# Editing a helical minibinder against ribosomal RNA small subunit methyltransferase E

A tryptophan, flanked on its helix by an arginine and a lysine, marks one edge of a site on ribosomal RNA small subunit methyltransferase E from a Saprospiraceae bacterium. Its broad ring offers a binder a surface to lie against, while its neighbours offer positive charge.

Target sequence: MNLFQGIQTNNFFLIQDEKEIHHCIHVTRHKINDEILVTDFNGMIIKARIVKISKEEIQTEIISTYVEHKLSAKITIGISLAQSSDRFEWFLEKVTEIGVDKVVPLICKRTENTKNKLERWQKIILASSKQCLRPTLLTISEPIKFSEIFKTSQPEQRYICHCEDSTLPYIGKMYQPEKEVLVLIGPEGDFTNDEIEMAKSSKFKEASLGKERLRMETAGVVASVILKTISNIQ

Starting minibinder, 83 residues: GEEFRRFLRESIEYLREALADDDDDASEEQRERRRREAHALFREASRVFAEQAKEGGLDDEEDQELAAEFIRLFVRLLDKVDR

In silico complex, binder last:
Amino acid sequence: MNLFQGIQTNNFFLIQDEKEIHHCIHVTRHKINDEILVTDFNGMIIKARIVKISKEEIQTEIISTYVEHKLSAKITIGISLAQSSDRFEWFLEKVTEIGVDKVVPLICKRTENTKNKLERWQKIILASSKQCLRPTLLTISEPIKFSEIFKTSQPEQRYICHCEDSTLPYIGKMYQPEKEVLVLIGPEGDFTNDEIEMAKSSKFKEASLGKERLRMETAGVVASVILKTISNIQ
Amino acid sequence: GEEFRRFLRESIEYLREALADDDDDASEEQRERRRREAHALFREASRVFAEQAKEGGLDDEEDQELAAEFIRLFVRLLDKVDR
Repeated sequence: MNLFQGIQTNNFFLIQDEKEIHHCIHVTRHKINDEILVTDFNGMIIKARIVKISKEEIQTEIISTYVEHKLSAKITIGISLAQSSDRFEWFLEKVTEIGVDKVVPLICKRTENTKNKLERWQKIILASSKQCLRPTLLTISEPIKFSEIFKTSQPEQRYICHCEDSTLPYIGKMYQPEKEVLVLIGPEGDFTNDEIEMAKSSKFKEASLGKERLRMETAGVVASVILKTISNIQ
Repeated sequence: GEEFRRFLRESIEYLREALADDDDDASEEQRERRRREAHALFREASRVFAEQAKEGGLDDEEDQELAAEFIRLFVRLLDKVDR
């Protein structure tokens, strides 16, 4: 069953975006009385029946709730832009599937690629959310300099992951799934000592993702899986 | 507990074998099946981790190492099936 974006009004769910209408009618060839999935990405996916089709909108009647988002503490990943844009896009696809709430792209001292592709990243997140039937959209911001993350509102749980000290505690042992979390993942070549000290001054705890060195985008997905796995046991 | 460690060791062994396989000729249907299998393994692992959390979590260094190894191999499999 295909998922389309729209807006709920009273007893109807309306698809009004030209591209969504085209995809529904001309690509997937739906017609009146067909059942489809619809969402406004505000926490619910609705099973609905098409009752009217026009150039301006598809009108559907709500049948039932198909997926409902479970409330959980927000997971935010602050991660360096990757040297390869394809690898950063892969990271966005995976963390969307895993269920991360927010990504803040960082420009760290050792970040080599600084391209801002916000519109493209949002399209990738939207497509991934539809494919995995996610009732919410992962939020991604424009890239910010590493130092700027410390000027934003900070959750109680704050971790910076790096490989400089092999004795660092495993993040899975420290994480409390009932509380919001911000985890920082560095570029290829890792965070500088100055960056680690800046995070510590802002009450970030240093953490390990395991004993082996990981590529940065892999580290971001690994961190997300660790946190979400622990969070899902709630 | 012992069920948790057994599941992780067995899953790690499976993941290592799956990562060693040469998938150059894999069809899109085979890639999608492997992707579904990977997500099924993730759901099973989530349940097993939940049971371990009720029994005291991941305080033991061996449990932490097994969990970390499992997660790293699982993410590598996701990367492989998405290529």

Every structure and every effect on binding described here is computed, not measured.

The binder's third helix runs across the site. At one end, its Asp79 and Asp82 pair with target Arg87 and Lys94, on either side of Trp90. In the middle, its Ile71 and Val75 cover a nonpolar patch formed by target Val221, Val222, Val225 and Ile226. At the other end, its Gln64 meets target Tyr170. The second helix lies alongside, against target Thr229 and Ile233. Each round edits the best design so far, called the parent.

## Round 1: Isoleucine for Leu58, serine for Glu65, glutamate for Leu78

With isoleucine in place of Leu58, serine in place of Glu65 and glutamate in place of Leu78, the binder is predicted to bind worse. In the parent, loop residue Leu58 grazes target Tyr170 and Lys173. On the third helix, Glu65 forms a salt bridge with target Lys211, and Leu78 brushes target Lys94. Serine cannot supply that bridge, but the variant has no reliable modelled position, and no single edit can be blamed.

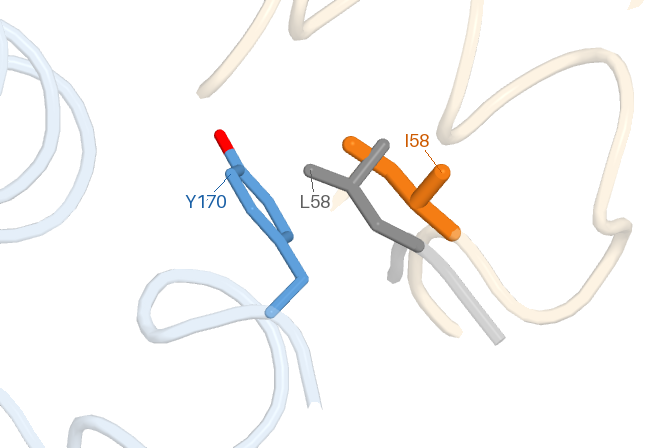
Isoleucine in place of Leu58 near target Tyr170, with the variant overlaid on the parent's pose and the old side chain gray, the new one orange and the target blue. In every panel, a dashed line is a polar contact in that particular model; the text follows the consensus of the predictions, so the two can differ.

## Round 2: Valine for Ala50, leucine for Ile71, arginine for Leu78

Valine in place of Ala50, leucine in place of Ile71 and arginine in place of Leu78 make predicted binding weaker. The parent's Ala50 sits against target Ile233, and its Ile71 against Val222, Val225 and Ile226. Leucine may fit that patch less well, and arginine may be repelled by target Lys94. Both ideas are conjecture, since the variant's placement is uncertain.

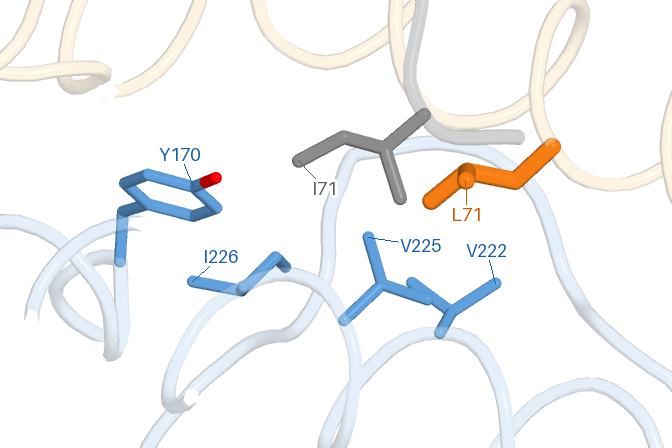
Leucine in place of Ile71, with target Tyr170, Val222, Val225 and Ile226.

## Round 3: Asparagine for Gln64, methionine for Ile71

With asparagine in place of Gln64 and methionine in place of Ile71, predicted affinity falls. Asparagine shortens the side chain that reaches target Tyr170, while methionine puts a flexible chain where a branched one covers the nonpolar patch. Either could loosen the third helix's fit, but no trustworthy complex emerges to show which.

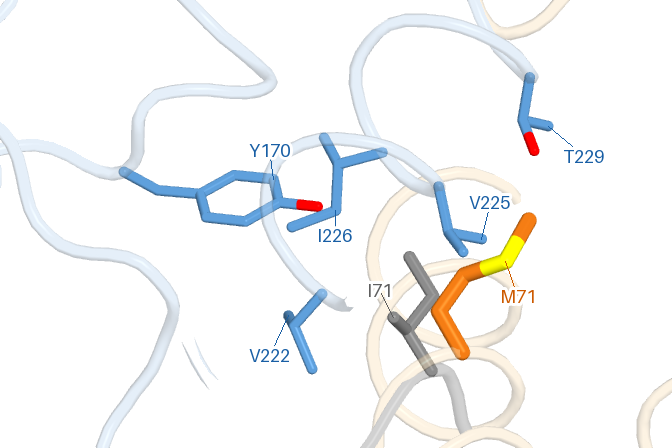
Methionine in place of Ile71, with target Tyr170, Val222, Val225, Ile226 and Thr229.

## Round 4: Leucine for Phe42 and Ile71, glutamate for Asp79

Leucine in place of both Phe42 and Ile71, with glutamate in place of Asp79, gives weaker predicted binding. The parent's Phe42 skims target Val225 and Thr229, and its Asp79 pairs with Arg87 while resting on Trp90. Glutamate keeps the charge but holds it farther out. The new contacts cannot be read with confidence. Every variant that replaces Ile71 has fared worse, which suggests that its shape matters, although it is never edited alone.

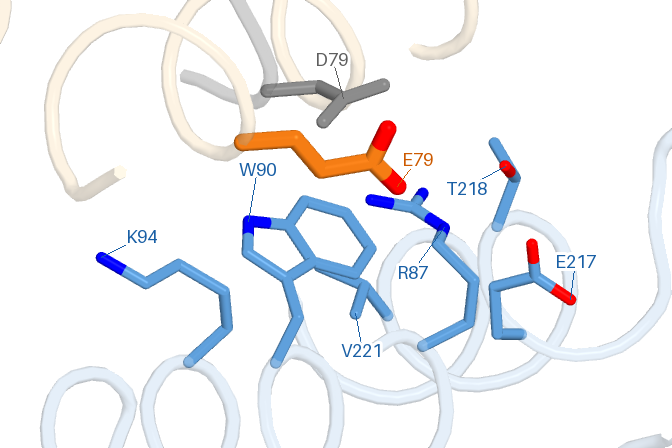
Glutamate in place of Asp79, overlaid on the parent's pose, with target residues including Arg87, Trp90 and Lys94.

## Round 5: Isoleucine for Phe49, arginine for Gln64

A variant with isoleucine in place of Phe49 and arginine in place of Gln64 is predicted to bind worse. The edits remove a ring that lies on target Thr229 and bring positive charge near target Tyr170 and Lys173. Lost packing or repulsion is plausible, but the modelled complex is too uncertain to tell. The starting design remains the parent.

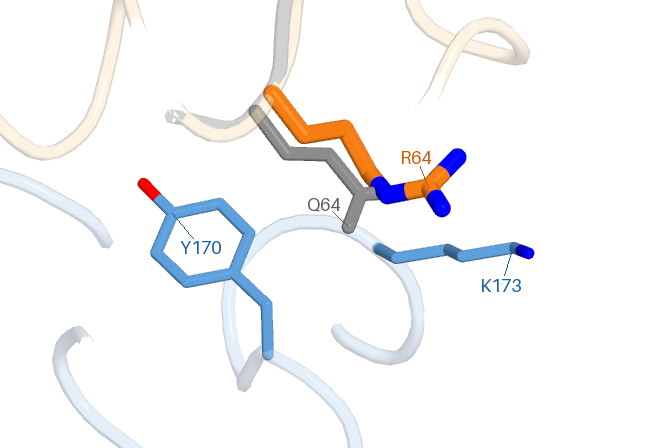
Arginine in place of Gln64, overlaid on the parent's pose, with target Tyr170 and Lys173.

## Round 6: Methionine for Phe42, histidine for Phe49, arginine for Ala50

With methionine in place of Phe42, histidine in place of Phe49 and arginine in place of Ala50, predicted affinity rises sharply. All lie on the second helix. Met42 settles against target Val225 and Thr229, which phenylalanine only skimmed, perhaps because a flexible chain can follow the surface. His49 keeps the contact with target Thr229 and adds Ile233. Arg50 makes only glancing contact with target Asn232 and Ile233, and elsewhere binder Asp82 comes to rest on target Trp90. The credit cannot be divided, and all three edits are carried forward.

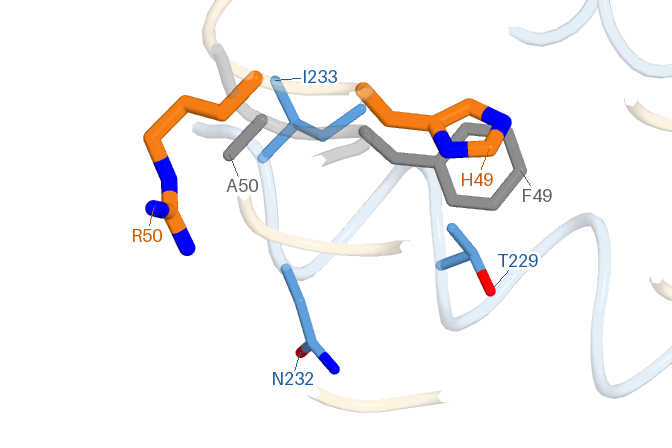
Histidine in place of Phe49 and arginine in place of Ala50, with target Thr229, Asn232 and Ile233.

## Round 7: Alanine for Val75

Alanine in place of Val75 makes predicted binding much weaker. The parent's valine presses against target Val221 and Val222, whereas the variant cannot be placed reliably. Alanine suits a helix well, so the likelier cause is the loss of nonpolar bulk at the centre of the interface.

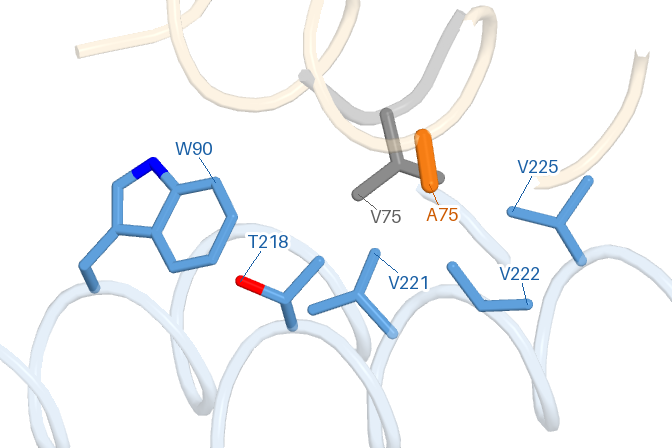
Alanine in place of Val75, overlaid on the parent's pose, with target Trp90, Thr218, Val221, Val222 and Val225.

## Round 8: Lysine for Arg83

With lysine in place of Arg83, predicted affinity falls steeply. The binder's terminal arginine lies near target Arg87 and Arg215, which share its charge. Lysine makes no lasting target contact, and binder Arg76 gains a salt bridge to target Glu212. These changes look harmless or helpful, so the contacts do not explain the result.

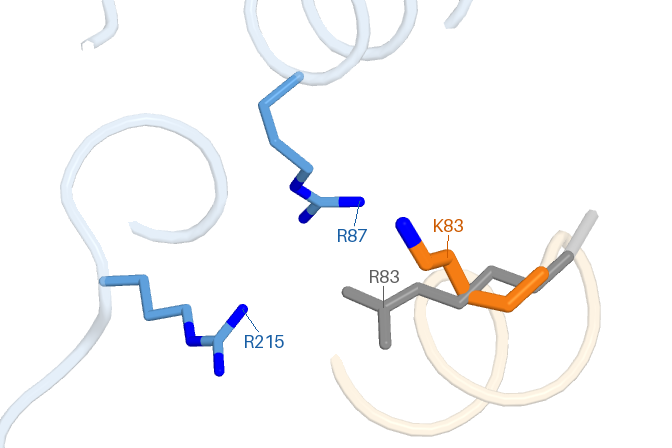
Lysine in place of Arg83, with target Arg87 and Arg215.

## Round 9: Valine for Arg72

With valine in place of Arg72, the binder is predicted to bind far better. This third-helix arginine lies along target Leu214 and forms a salt bridge with Glu212. Valine keeps Leu214 and adds target Val222, extending the coverage of the nonpolar patch. Meanwhile binder Arg76 takes over the bridge to Glu212, and binder Asp59 pairs with target Lys173. The position seems to suit a compact nonpolar residue, with charge pairing left to a neighbour one turn away. Val72 joins the parent.

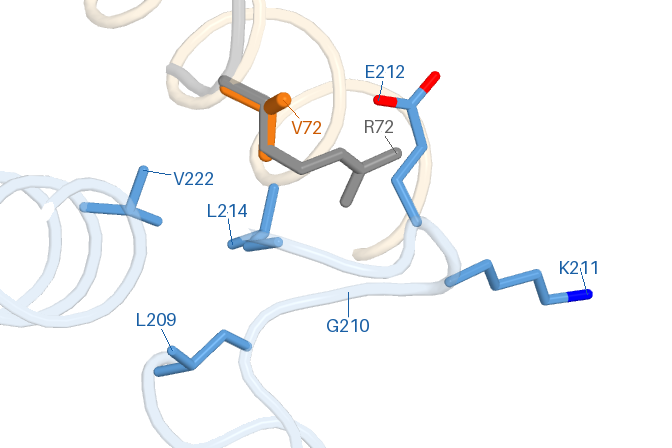
Valine in place of Arg72, with target residues including Glu212, Leu214 and Val222.

## Round 10: Valine for His49

Valine in place of His49 leaves predicted binding far weaker. Histidine touches target Thr229 and Ile233, but valine reaches only Ile233. Binder Met42 also loses target Val225, and the bridge from binder Asp59 to target Lys173 disappears. A short, branched side chain here may change how the second helix sits, disturbing contacts some distance away.

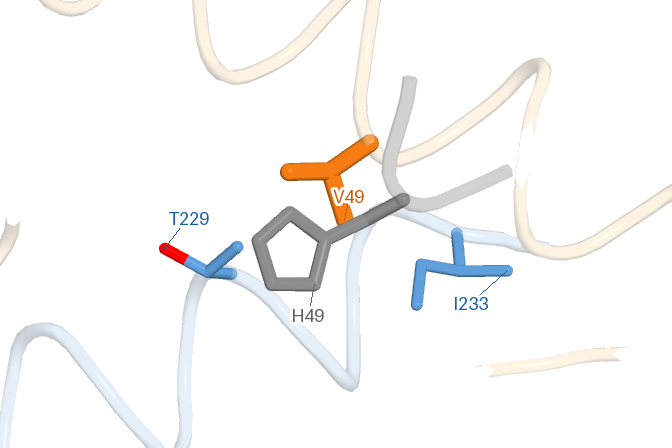
Valine in place of His49, with target Thr229 and Ile233.

## Round 11: Serine for Arg50, phenylalanine for Ala67

Serine in place of Arg50 and phenylalanine in place of Ala67 give stronger predicted binding. On the third helix, alanine scarcely reaches target Tyr170, whereas the new ring lies against Tyr170, Thr229 and Ile230. Ser50 gives up arginine's contact with target Ile233.

The second helix's other contacts change too. Binder His49 and Ala53 leave Ile233, and His49 also leaves Thr229. In exchange, binder Met42 gains target Ile98 and Lys228, and binder Ser46 forms a hydrogen bond to the backbone of Thr229. Filling the space beside Tyr170 is an attractive explanation, but neither edit is tested alone. Both are kept.

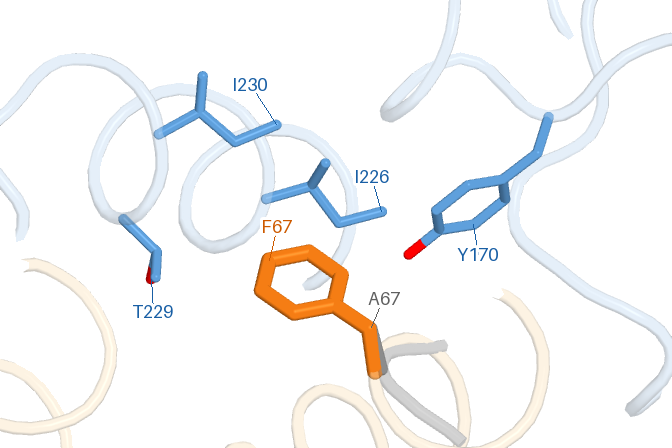
Phenylalanine in place of Ala67, with target Tyr170, Ile226, Thr229 and Ile230.

## Round 12: Glutamate for Arg47, valine for His49

With glutamate in place of Arg47 and valine in place of His49, predicted affinity falls. Position 47 has no persistent target contact in either form. His49, which now rests on target Ile230, gives way to a valine touching Thr229 and Ile233. Binder Met42 loses target Ile98 and Lys228, and binder Ser46 loses its hydrogen bond. As in round 10, valine here accompanies poorer contact at Met42, making it the likelier cause.

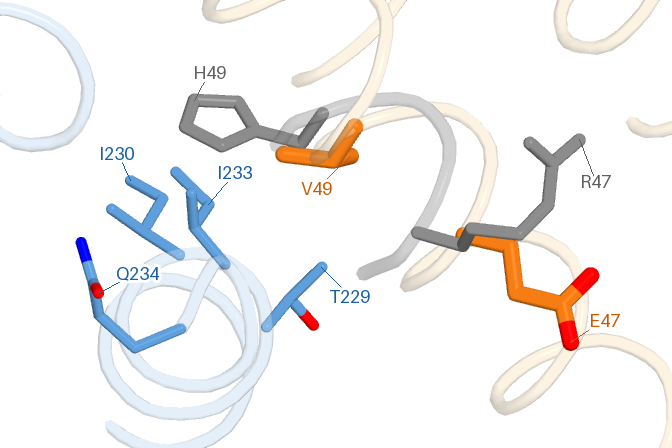
Valine in place of His49 and glutamate in place of Arg47, with target Thr229, Ile230, Ile233 and Gln234.

## Round 13: Aspartate for Glu10, alanine for Arg34, tyrosine for Phe70

Aspartate in place of Glu10, alanine in place of Arg34 and tyrosine in place of Phe70 leave predicted binding about the same. These positions, one on each helix, do not consistently touch the target before or after, which probably explains their tolerance. Binder His39 gains target Glu97, while binder Met42 loses Ile98. The edits are not kept.

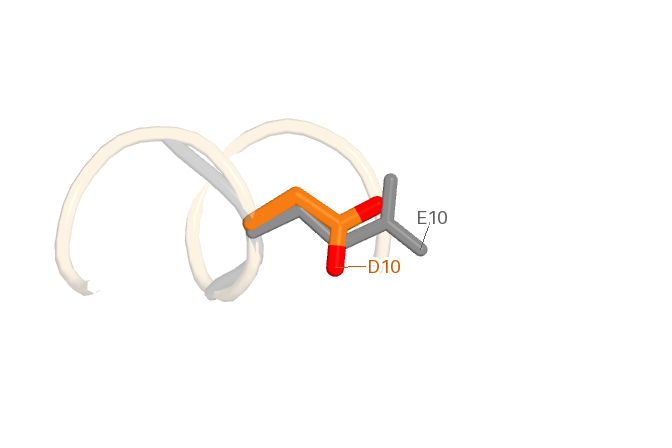
Aspartate in place of Glu10, with no target residue near enough to be drawn.

## Round 14: Glutamine for Ser46, tryptophan for Gln64, tyrosine for Asp79

With glutamine in place of Ser46, tryptophan in place of Gln64 and tyrosine in place of Asp79, the binder is predicted to bind much worse. Gln46 still forms a hydrogen bond with target Thr229, and Trp64 spreads from target Tyr170 onto Gly172, Lys173 and Ile230. Tyr79 lies against target Arg87 and Trp90 but cannot form aspartate's salt bridge. The binder shifts: its His49 moves from target Ile230 to Ile233, and its Met42 loses Ile98 and Lys228. Larger side chains can thus add local contact while apparently spoiling the overall fit, though the lost charge may matter as well.

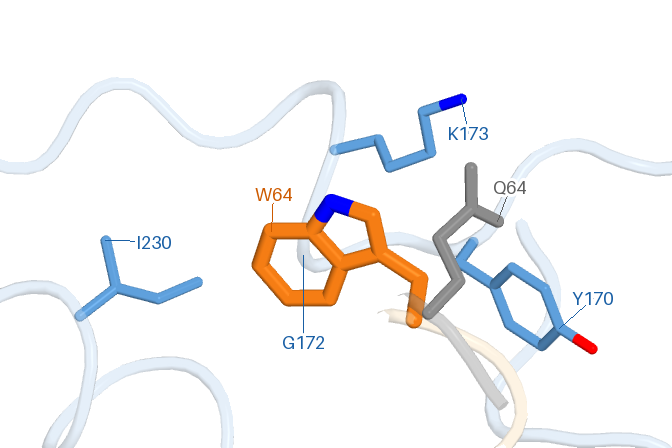
Tryptophan in place of Gln64, with target Tyr170, Gly172, Lys173 and Ile230.

## Round 15: Phenylalanine for Met42, arginine for Val72

Phenylalanine in place of Met42 and arginine in place of Val72 make predicted binding much weaker. Both restore starting residues. Phe42 keeps target Val225 but misses Ile98 and Lys228. Arg72 keeps target Val222 and forms a hydrogen bond to the backbone of Leu209, but gives up Leu214. Binder Ser46 loses its hydrogen bond, and binder Leu58 leaves target Tyr170 and Gly172. The result agrees with rounds 6 and 9, without separating the two edits.

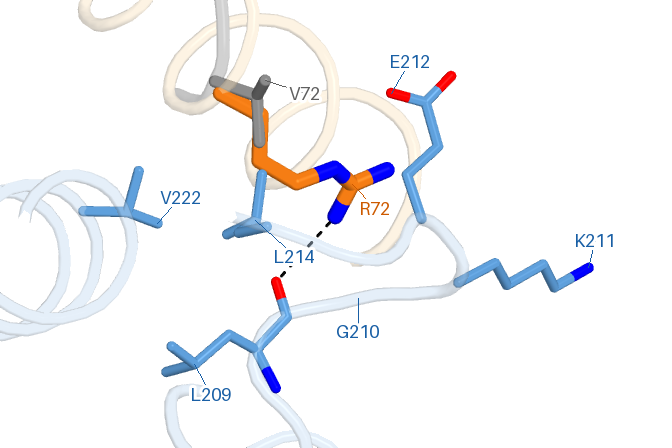
Arginine in place of Val72, with target residues including Leu209, Glu212, Leu214 and Val222.

## The final design and what the target wants

The best design is the one from round 11, which carries Met42, His49, Ser50, Phe67 and Val72. It is predicted to bind far better than the start, with a confidently modelled interface.

Final sequence: GEEFRRFLRESIEYLREALADDDDDASEEQRERRRREAHALMREASRVHSEQAKEGGLDDEEDQELFAEFIVLFVRLLDKVDR

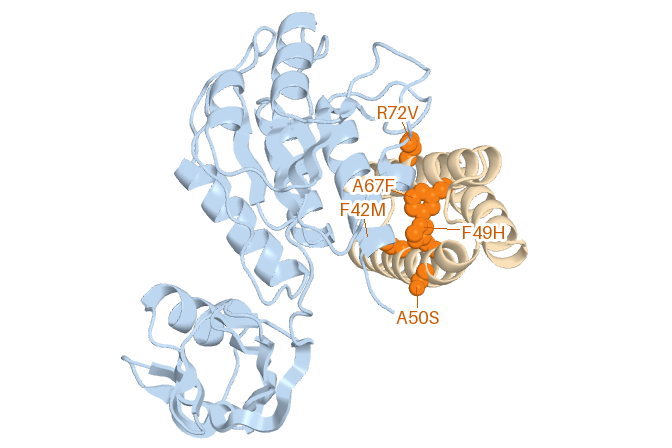
The whole final complex, with the target pale blue, the binder pale orange and the side chains that differ from the start as orange spheres.

The predictions favor a central helix that lays branched nonpolar side chains, Ile71, Val72 and Val75, across target Leu214, Val221, Val222, Val225 and Ile226. The evidence is clearest at positions 72 and 75, each edited alone. Grouped edits also support an aromatic ring at 67 beside target Tyr170 and a flexible nonpolar chain at 42 reaching toward target Ile98. Along the second helix, the favored design keeps histidine at 49 and a small hydrogen bond donor at 46.

Around this core, it matches charges: binder Glu65 with target Lys211, binder Arg76 with target Glu212, and binder Asp79 and Asp82 with the arginine and lysine flanking target Trp90.

The predictions disfavor alanine at 75, arginine at 72, valine at 49 and, for unexplained reasons, lysine at 83. With less certainty about the individual edits, they also argue against replacing Ile71 or enlarging positions 46, 64 and 79 together.